# Designing a nanobody against ribosomal protein uS19

The target is small ribosomal subunit protein uS19 from Sulfurihydrogenibium sp.

Target sequence: MGYKGKWNERNKNPYVNEKILKKIIKMNETGERKIIKVWDRSCTITQEMVGHTIAVYNGQKFIPVYIQPEMVGHKLGEFSLTRTFRGHPDKSAKVVKKK

Starting nanobody: QVQLVESGGGLVQAGGSLRLSCAVSGRTASINWVGWFRQAPGKEREFVATIYWGARVTLYADSVKGRFTISRDTAKNMVFLQMNSLKIEDTALYYCAVKEPGYYGRVLRAENYDYWGQGTQVTVSS

All structures and binding outcomes here are computed predictions, with no measurements behind them.

## Mutant 1: N32S/L108Y

Binder N32 in CDR1 hydrogen-bonds to target E48, while L108 in CDR3 rests against target E29 and bonds to it through the backbone. Before we order N32S/L108Y, does it hurt binding?

Prediction: Yes, binding suffers badly. No reliable pose emerges, and neither swap can be blamed alone. The starting nanobody remains the current lead.

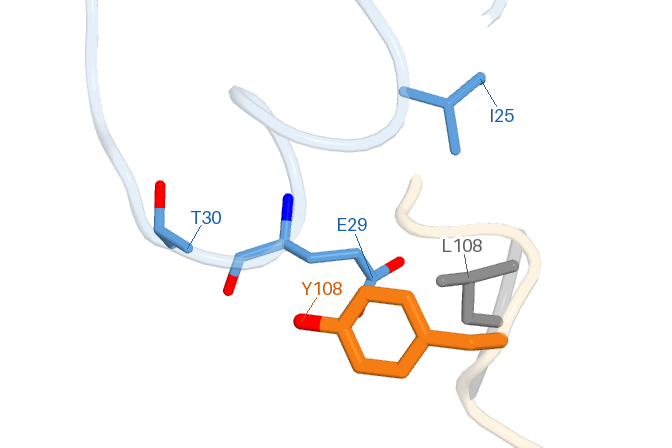
L108Y is overlaid on the earlier pose near target I25, E29 and T30, with the old side chain gray, the new one orange and target residues blue. Each close-up shows one of several predicted models, with close polar atoms joined by dashes; only those that persist from model to model count as bonds in the text.

## Mutant 2: R56L/L108Y/R109K

Binder R56 in CDR2 grazes target E18. L108 contacts target E29, with which binder R109 forms a salt bridge. Would this mutant bind less well than the current lead?

Prediction: Yes, far less well. Again the binder cannot be placed with confidence. Both mutants share L108Y, which casts suspicion on the bulky ring without isolating it.

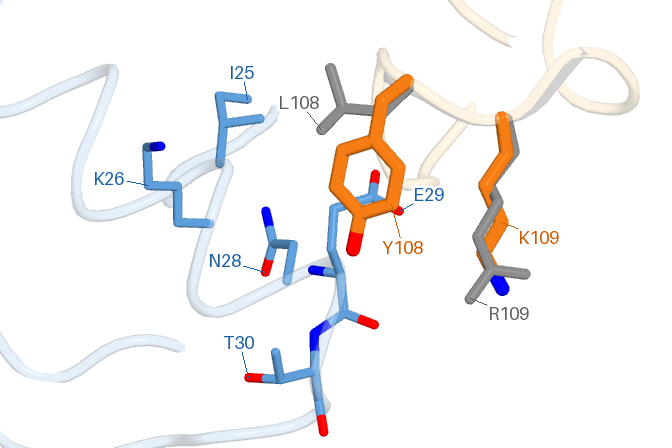
L108Y/R109K is overlaid on the earlier pose near target I25, K26, N28 and E29.

## Mutant 3: Y103N

Binder Y103 in CDR3 only brushes target Q47 and V50. With Y103N as the only difference, would binding remain the same?

Prediction: No, it would increase, making this the current lead. N103 forms a backbone hydrogen bond to target Q47. Binder V107 gains contact with target E48, though backbone bonds from G105 to target N28 and V107 to target E29 disappear. Shedding a large, underused ring may let the loop settle better.

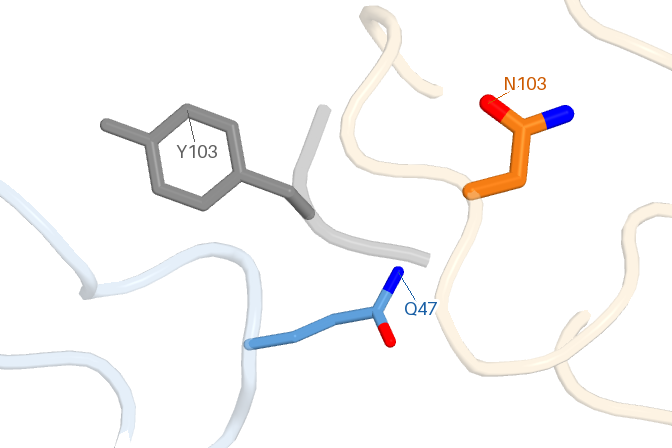
Y103N is shown beside target Q47, with the old binder overlaid on the new pose.

## Mutant 4: L108N

Binder L108 now lies against target I25 and E29. If the current lead acquires L108N, which way does binding move?

Prediction: Probably nowhere, and the swap is not kept. N108 has no lasting contact and the pose shifts. Binder W33, T58 and L59 lose contacts, while R56 and V57 gain them with target E18 and K22, perhaps in compensation.

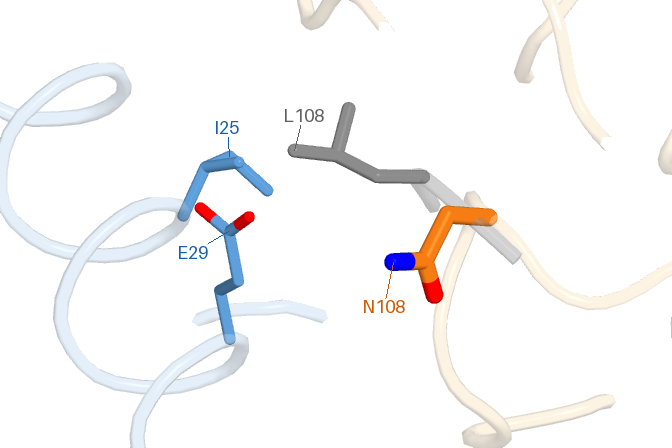
L108N is shown with target I25 and E29.

## Mutant 5: G54S/G102D/G105Q

Binder G54 in CDR2 skims target W7 and P14. In CDR3, G102 makes a backbone bond to target Q47, and G105 has no stable partner. Does replacing these glycines favor or disfavor binding?

Prediction: It favors binding, and all three swaps join the current lead. Q105 lies against target N28 and E48 and hydrogen-bonds to the backbone of Q47, E48 and V50. Binder S54 settles against target W7 and P14, while positions 102 to 104 loosen their hold on target Q47. Glutamine's long reach and amide tip plausibly drive the gain, though no swap is isolated.

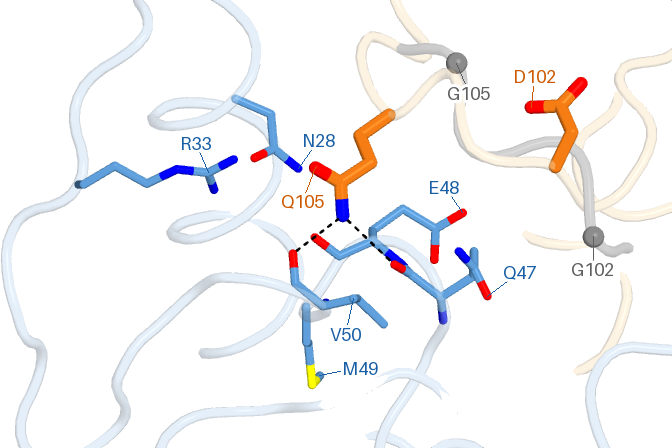
G105Q/G102D is shown with target N28, R33 and Q47 through V50.

## Mutant 6: L108I/R109Y

Binder L108 touches target I25 and E29, with a backbone bond to the latter, which R109 now hardly reaches. Judge this mutant: does binding drop?

Prediction: Yes, it drops. I108 keeps only its packing against target E29, Y109 finds no partner, and the pose shifts. Isoleucine's earlier branching may fit poorly, but R109Y could also contribute.

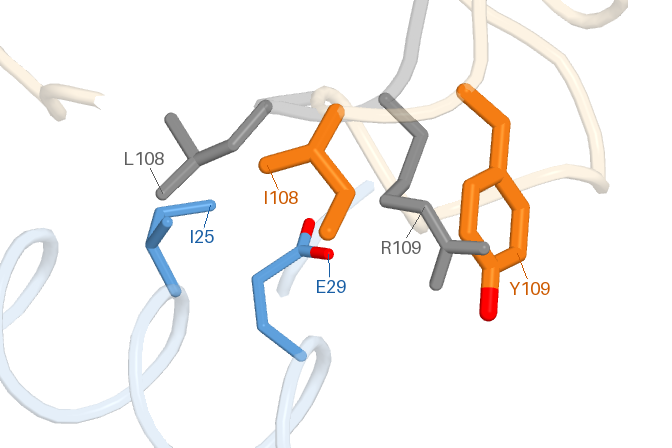
L108I/R109Y is shown with target I25 and E29.

## Mutant 7: L108M

Binder L108, spanning target I25 and E29, changes alone this time. Before L108M goes on the order sheet, does it hurt binding?

Prediction: Yes, binding suffers. M108 holds target E29 but loses I25, and binder S54 and T58 lose contacts with target P14 and K22. Leucine's shape seems to suit this pose, although the neutral L108N suggests that a shifted pose can sometimes compensate.

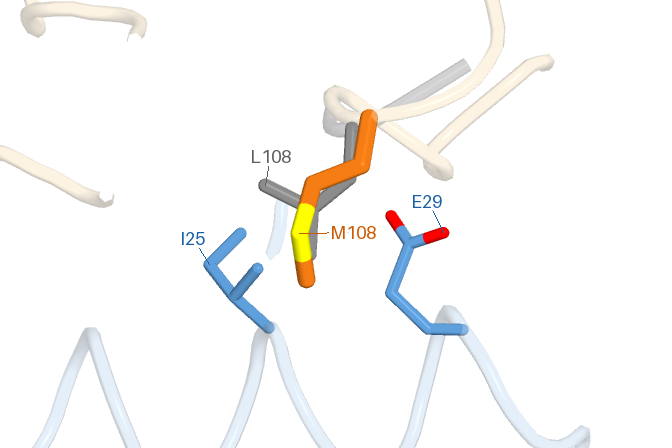
L108M is shown with target I25 and E29.

## Mutant 8: R56D

Binder R56 has no persistent target contact in the current lead. Would R56D bind less well?

Prediction: No, about as well, and R56 stays. D56 is equally unengaged, which probably explains why reversing the charge matters so little.

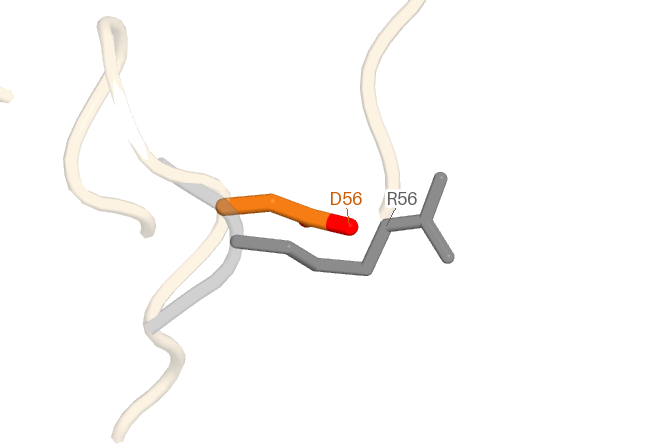
R56D is shown with no target residue close enough to draw.

## Mutant 9: S30N/P101L

Neither binder S30 in CDR1 nor P101 in CDR3 consistently touches the target. With only these swaps, would binding remain the same?

Prediction: No, it would increase, and both enter the current lead. L101 rests against target Q47, while N30 stays free. Leucine's added reach is the likelier cause, perhaps helped by removing proline's backbone constraint, but the swaps are not separated.

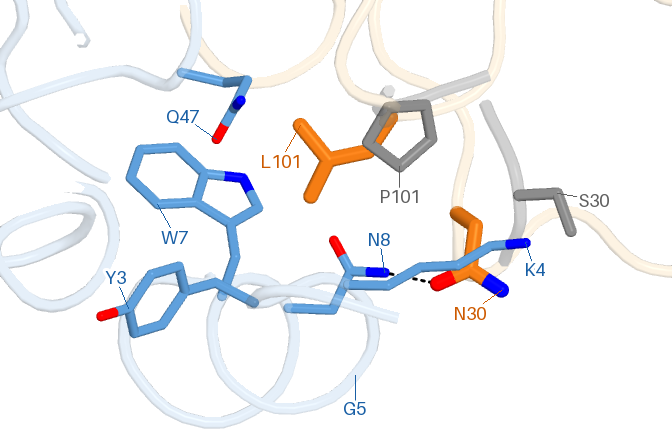
P101L/S30N is shown with target Y3, K4, W7 and Q47.

## Mutant 10: R106N

Binder R106 in CDR3 hydrogen-bonds to the backbone of target N28 and lies along E29. If the current lead acquires R106N, where does binding go?

Prediction: Sharply downward, most likely, with no dependable pose. Asparagine is probably too short to supply both arginine's packing and its distant hydrogen bond.

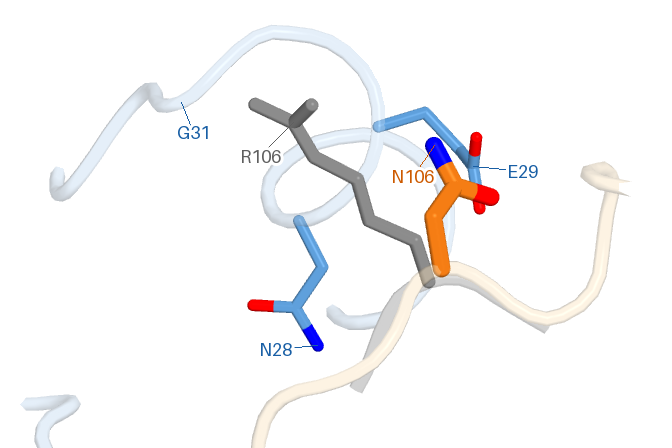
R106N is overlaid on the earlier pose near target N28, E29 and G31.

## Mutant 11: N103G/Q105V/L108N

Binder N103 bonds to target Q47, Q105 to target R33 and the backbone around E48, and L108 covers target I25 and E29. Do these swaps favor or disfavor binding?

Prediction: They strongly disfavor it. G103 makes a backbone bond to target Q47, but V105 disengages and N108 only grazes target E29. Binder N32, W33 and T58 also lose contacts. Since L108N was tolerated in an earlier lead, losing the glutamine amide is a likely contributor.

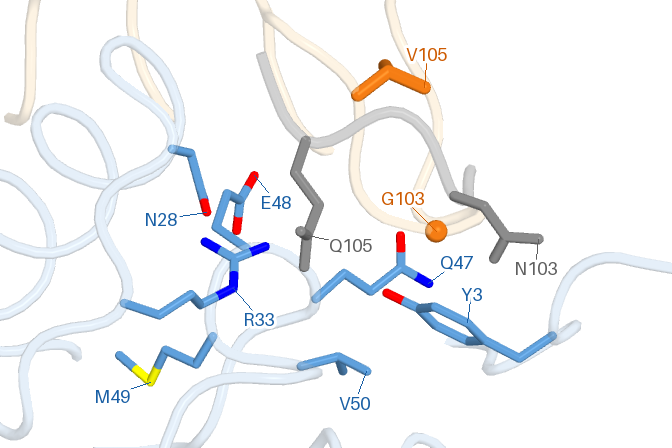
Q105V/N103G is shown with target N28, R33, Q47, E48 and V50.

## Mutant 12: T58A/D102G

Binder T58 in CDR2 makes a backbone bond to target K22, and D102 brushes target Q47. Judge this pair: does binding drop?

Prediction: Yes, it drops. A58 keeps its bond and G102 gains a backbone bond to target Q47, but binder L101 loses its packing there. Glycine may leave the loop too flexible to position L101, though T58A could share the blame.

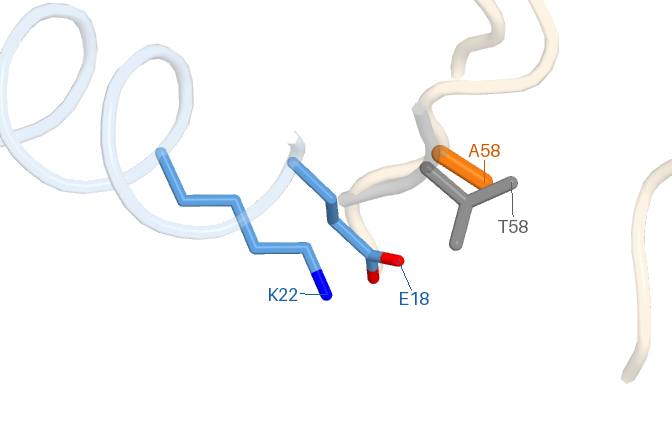
T58A is shown with target E18 and K22.

## Mutant 13: S54D/Q105P/V107T

Binder S54 touches target P14, Q105 holds its hydrogen-bond network, and V107 contacts target I25 and E29. Before we order this mutant, does it hurt binding?

Prediction: Yes, binding suffers. D54 adds a hydrogen bond to target W7 and T107 preserves valine's contacts, but P105 retains only packing against target N28. Proline cannot donate hydrogen bonds, making the lost network the leading suspect.

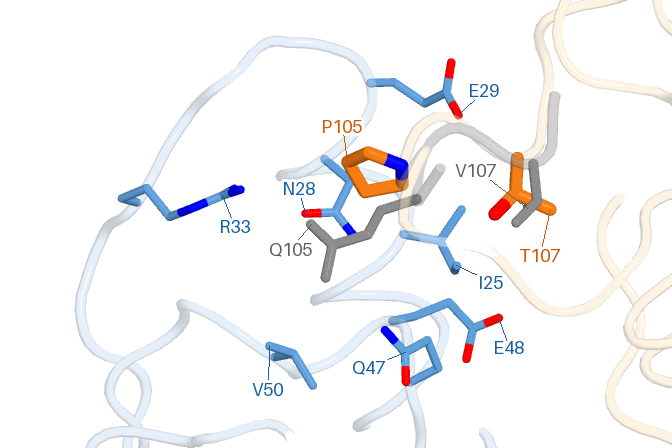
Q105P/V107T is shown with target I25, N28, E29, R33 and E48.

## Mutant 14: N30S/A55L

Binder N30 has no regular partner, while A55 in CDR2 sits against target V16. Would this mutant bind less well than the current lead?

Prediction: Yes, less well. S30 skims target K4 and L55 reaches target P14 and V16, but binder S54 loses target P14 and L108 loses target I25. The larger leucine may nudge the binder out of place.

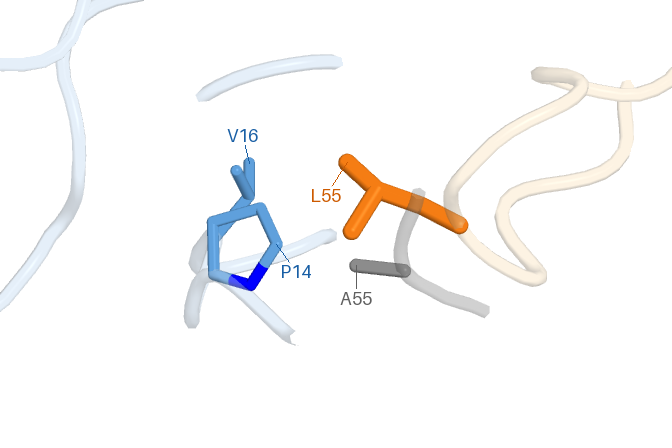
A55L is shown with target P14 and V16.

## Mutant 15: N103V

Binder N103 hydrogen-bonds to target Q47. If N103V were the only change, would binding remain the same?

Prediction: Yes, roughly, and N103 stays. V103 only brushes target Y3 and Q47, so the bond appears dispensable. The earlier gain here may owe more to removing tyrosine than to adding asparagine.

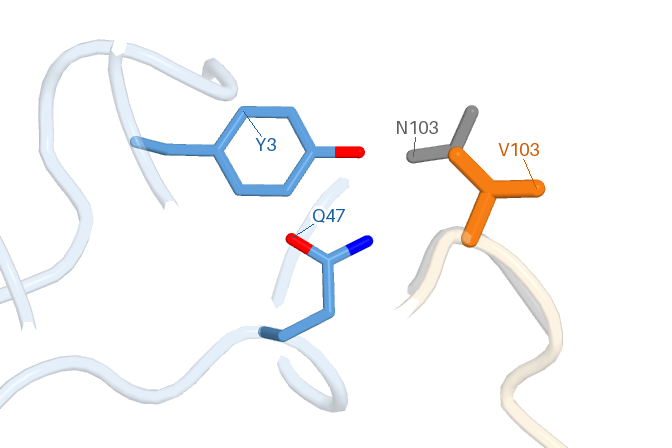
N103V is shown with target Y3 and Q47.

## Mutant 16: N32K/L101R/R109N

Binder N32 bonds to target E48, L101 leans on target Q47, and R109 grazes target E29. If the current lead acquires these swaps, which way does binding move?

Prediction: Steeply downward, most likely. Without a trustworthy pose, contacts cannot explain why. Long, positive side chains at 32 and 101 might crowd the interface.

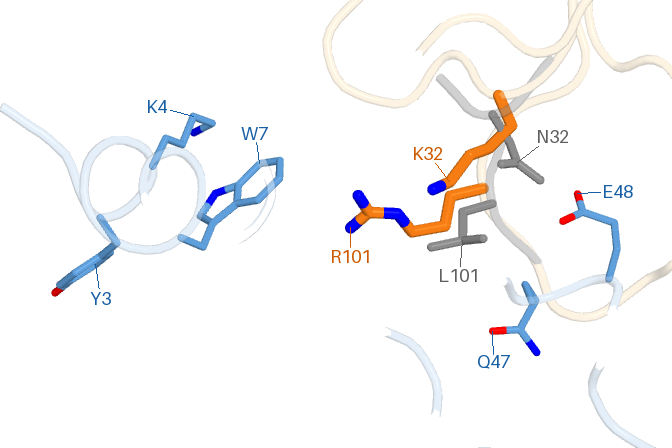
L101R/N32K is shown with target Y3, K4, W7, Q47 and E48.

## Mutant 17: L101G/D102N

Binder L101 presses against target Q47, which D102 touches only lightly. Does L101G/D102N favor or disfavor binding?

Prediction: It disfavors binding. N102 gains a backbone bond to target Q47, but G101 scarcely reaches it. As with T58A/D102G, that bond seems a poor substitute for leucine's packing.

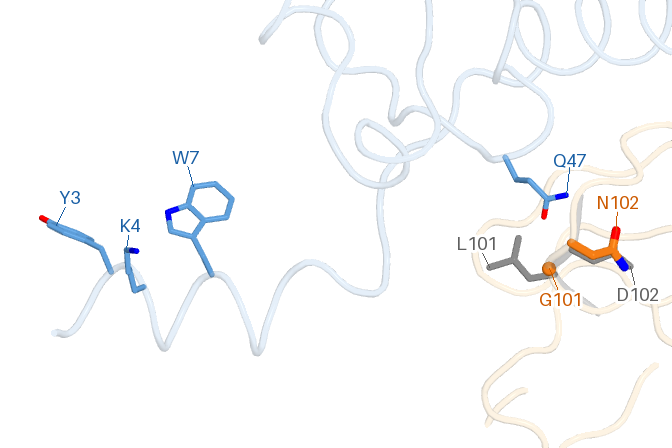
L101G/D102N is shown with target Y3, K4, W7 and Q47.

## The resulting design: S30N/G54S/P101L/G102D/Y103N/G105Q

Mutant 9 is the best overall, predicted to bind far better than the start, with a confidently modelled interface.

Final sequence: QVQLVESGGGLVQAGGSLRLSCAVSGRTANINWVGWFRQAPGKEREFVATIYWSARVTLYADSVKGRFTISRDTAKNMVFLQMNSLKIEDTALYYCAVKELDNYQRVLRAENYDYWGQGTQVTVSS

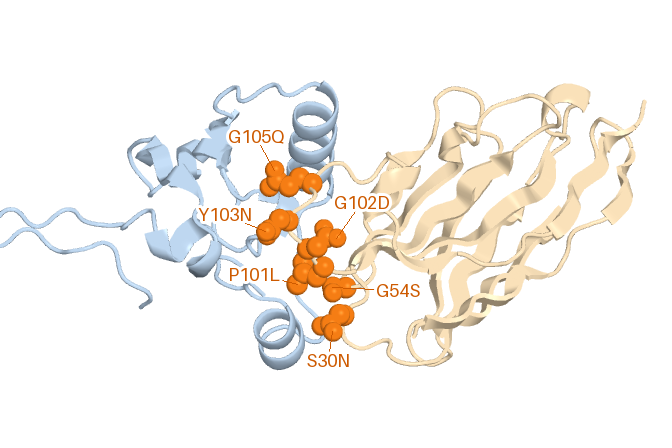
The final complex shows the target in pale blue, the binder in pale orange and side chains that differ from the start as orange spheres.

## What this target wants from a binder

The predictions favor a hydrophobic core: binder W33, Y52, V57, L59, V107 and L108 cover the target helix around L21 and I25. Polar contacts flank it, with binder N32 and W33 bonding to target E48.

In CDR3, they favor long hydrogen-bond donors: glutamine at 105 for the target backbone around E48, and arginine at 106 for that of N28. Leucine suits 101, against target Q47, and 108, against target I25 and E29. Single swaps support R106 and, less uniformly, L108, whereas the case for L101, D102 and Q105 rests on combined swaps. Binder 103 accepts asparagine or valine, and 56 tolerates either charge.

The predictions argue against shortening R106, placing tyrosine at 103 or putting methionine at 108. More tentatively, they discourage tyrosine at 108, bulk at 55, glycine at 101 or 102, and losing the amide at 105.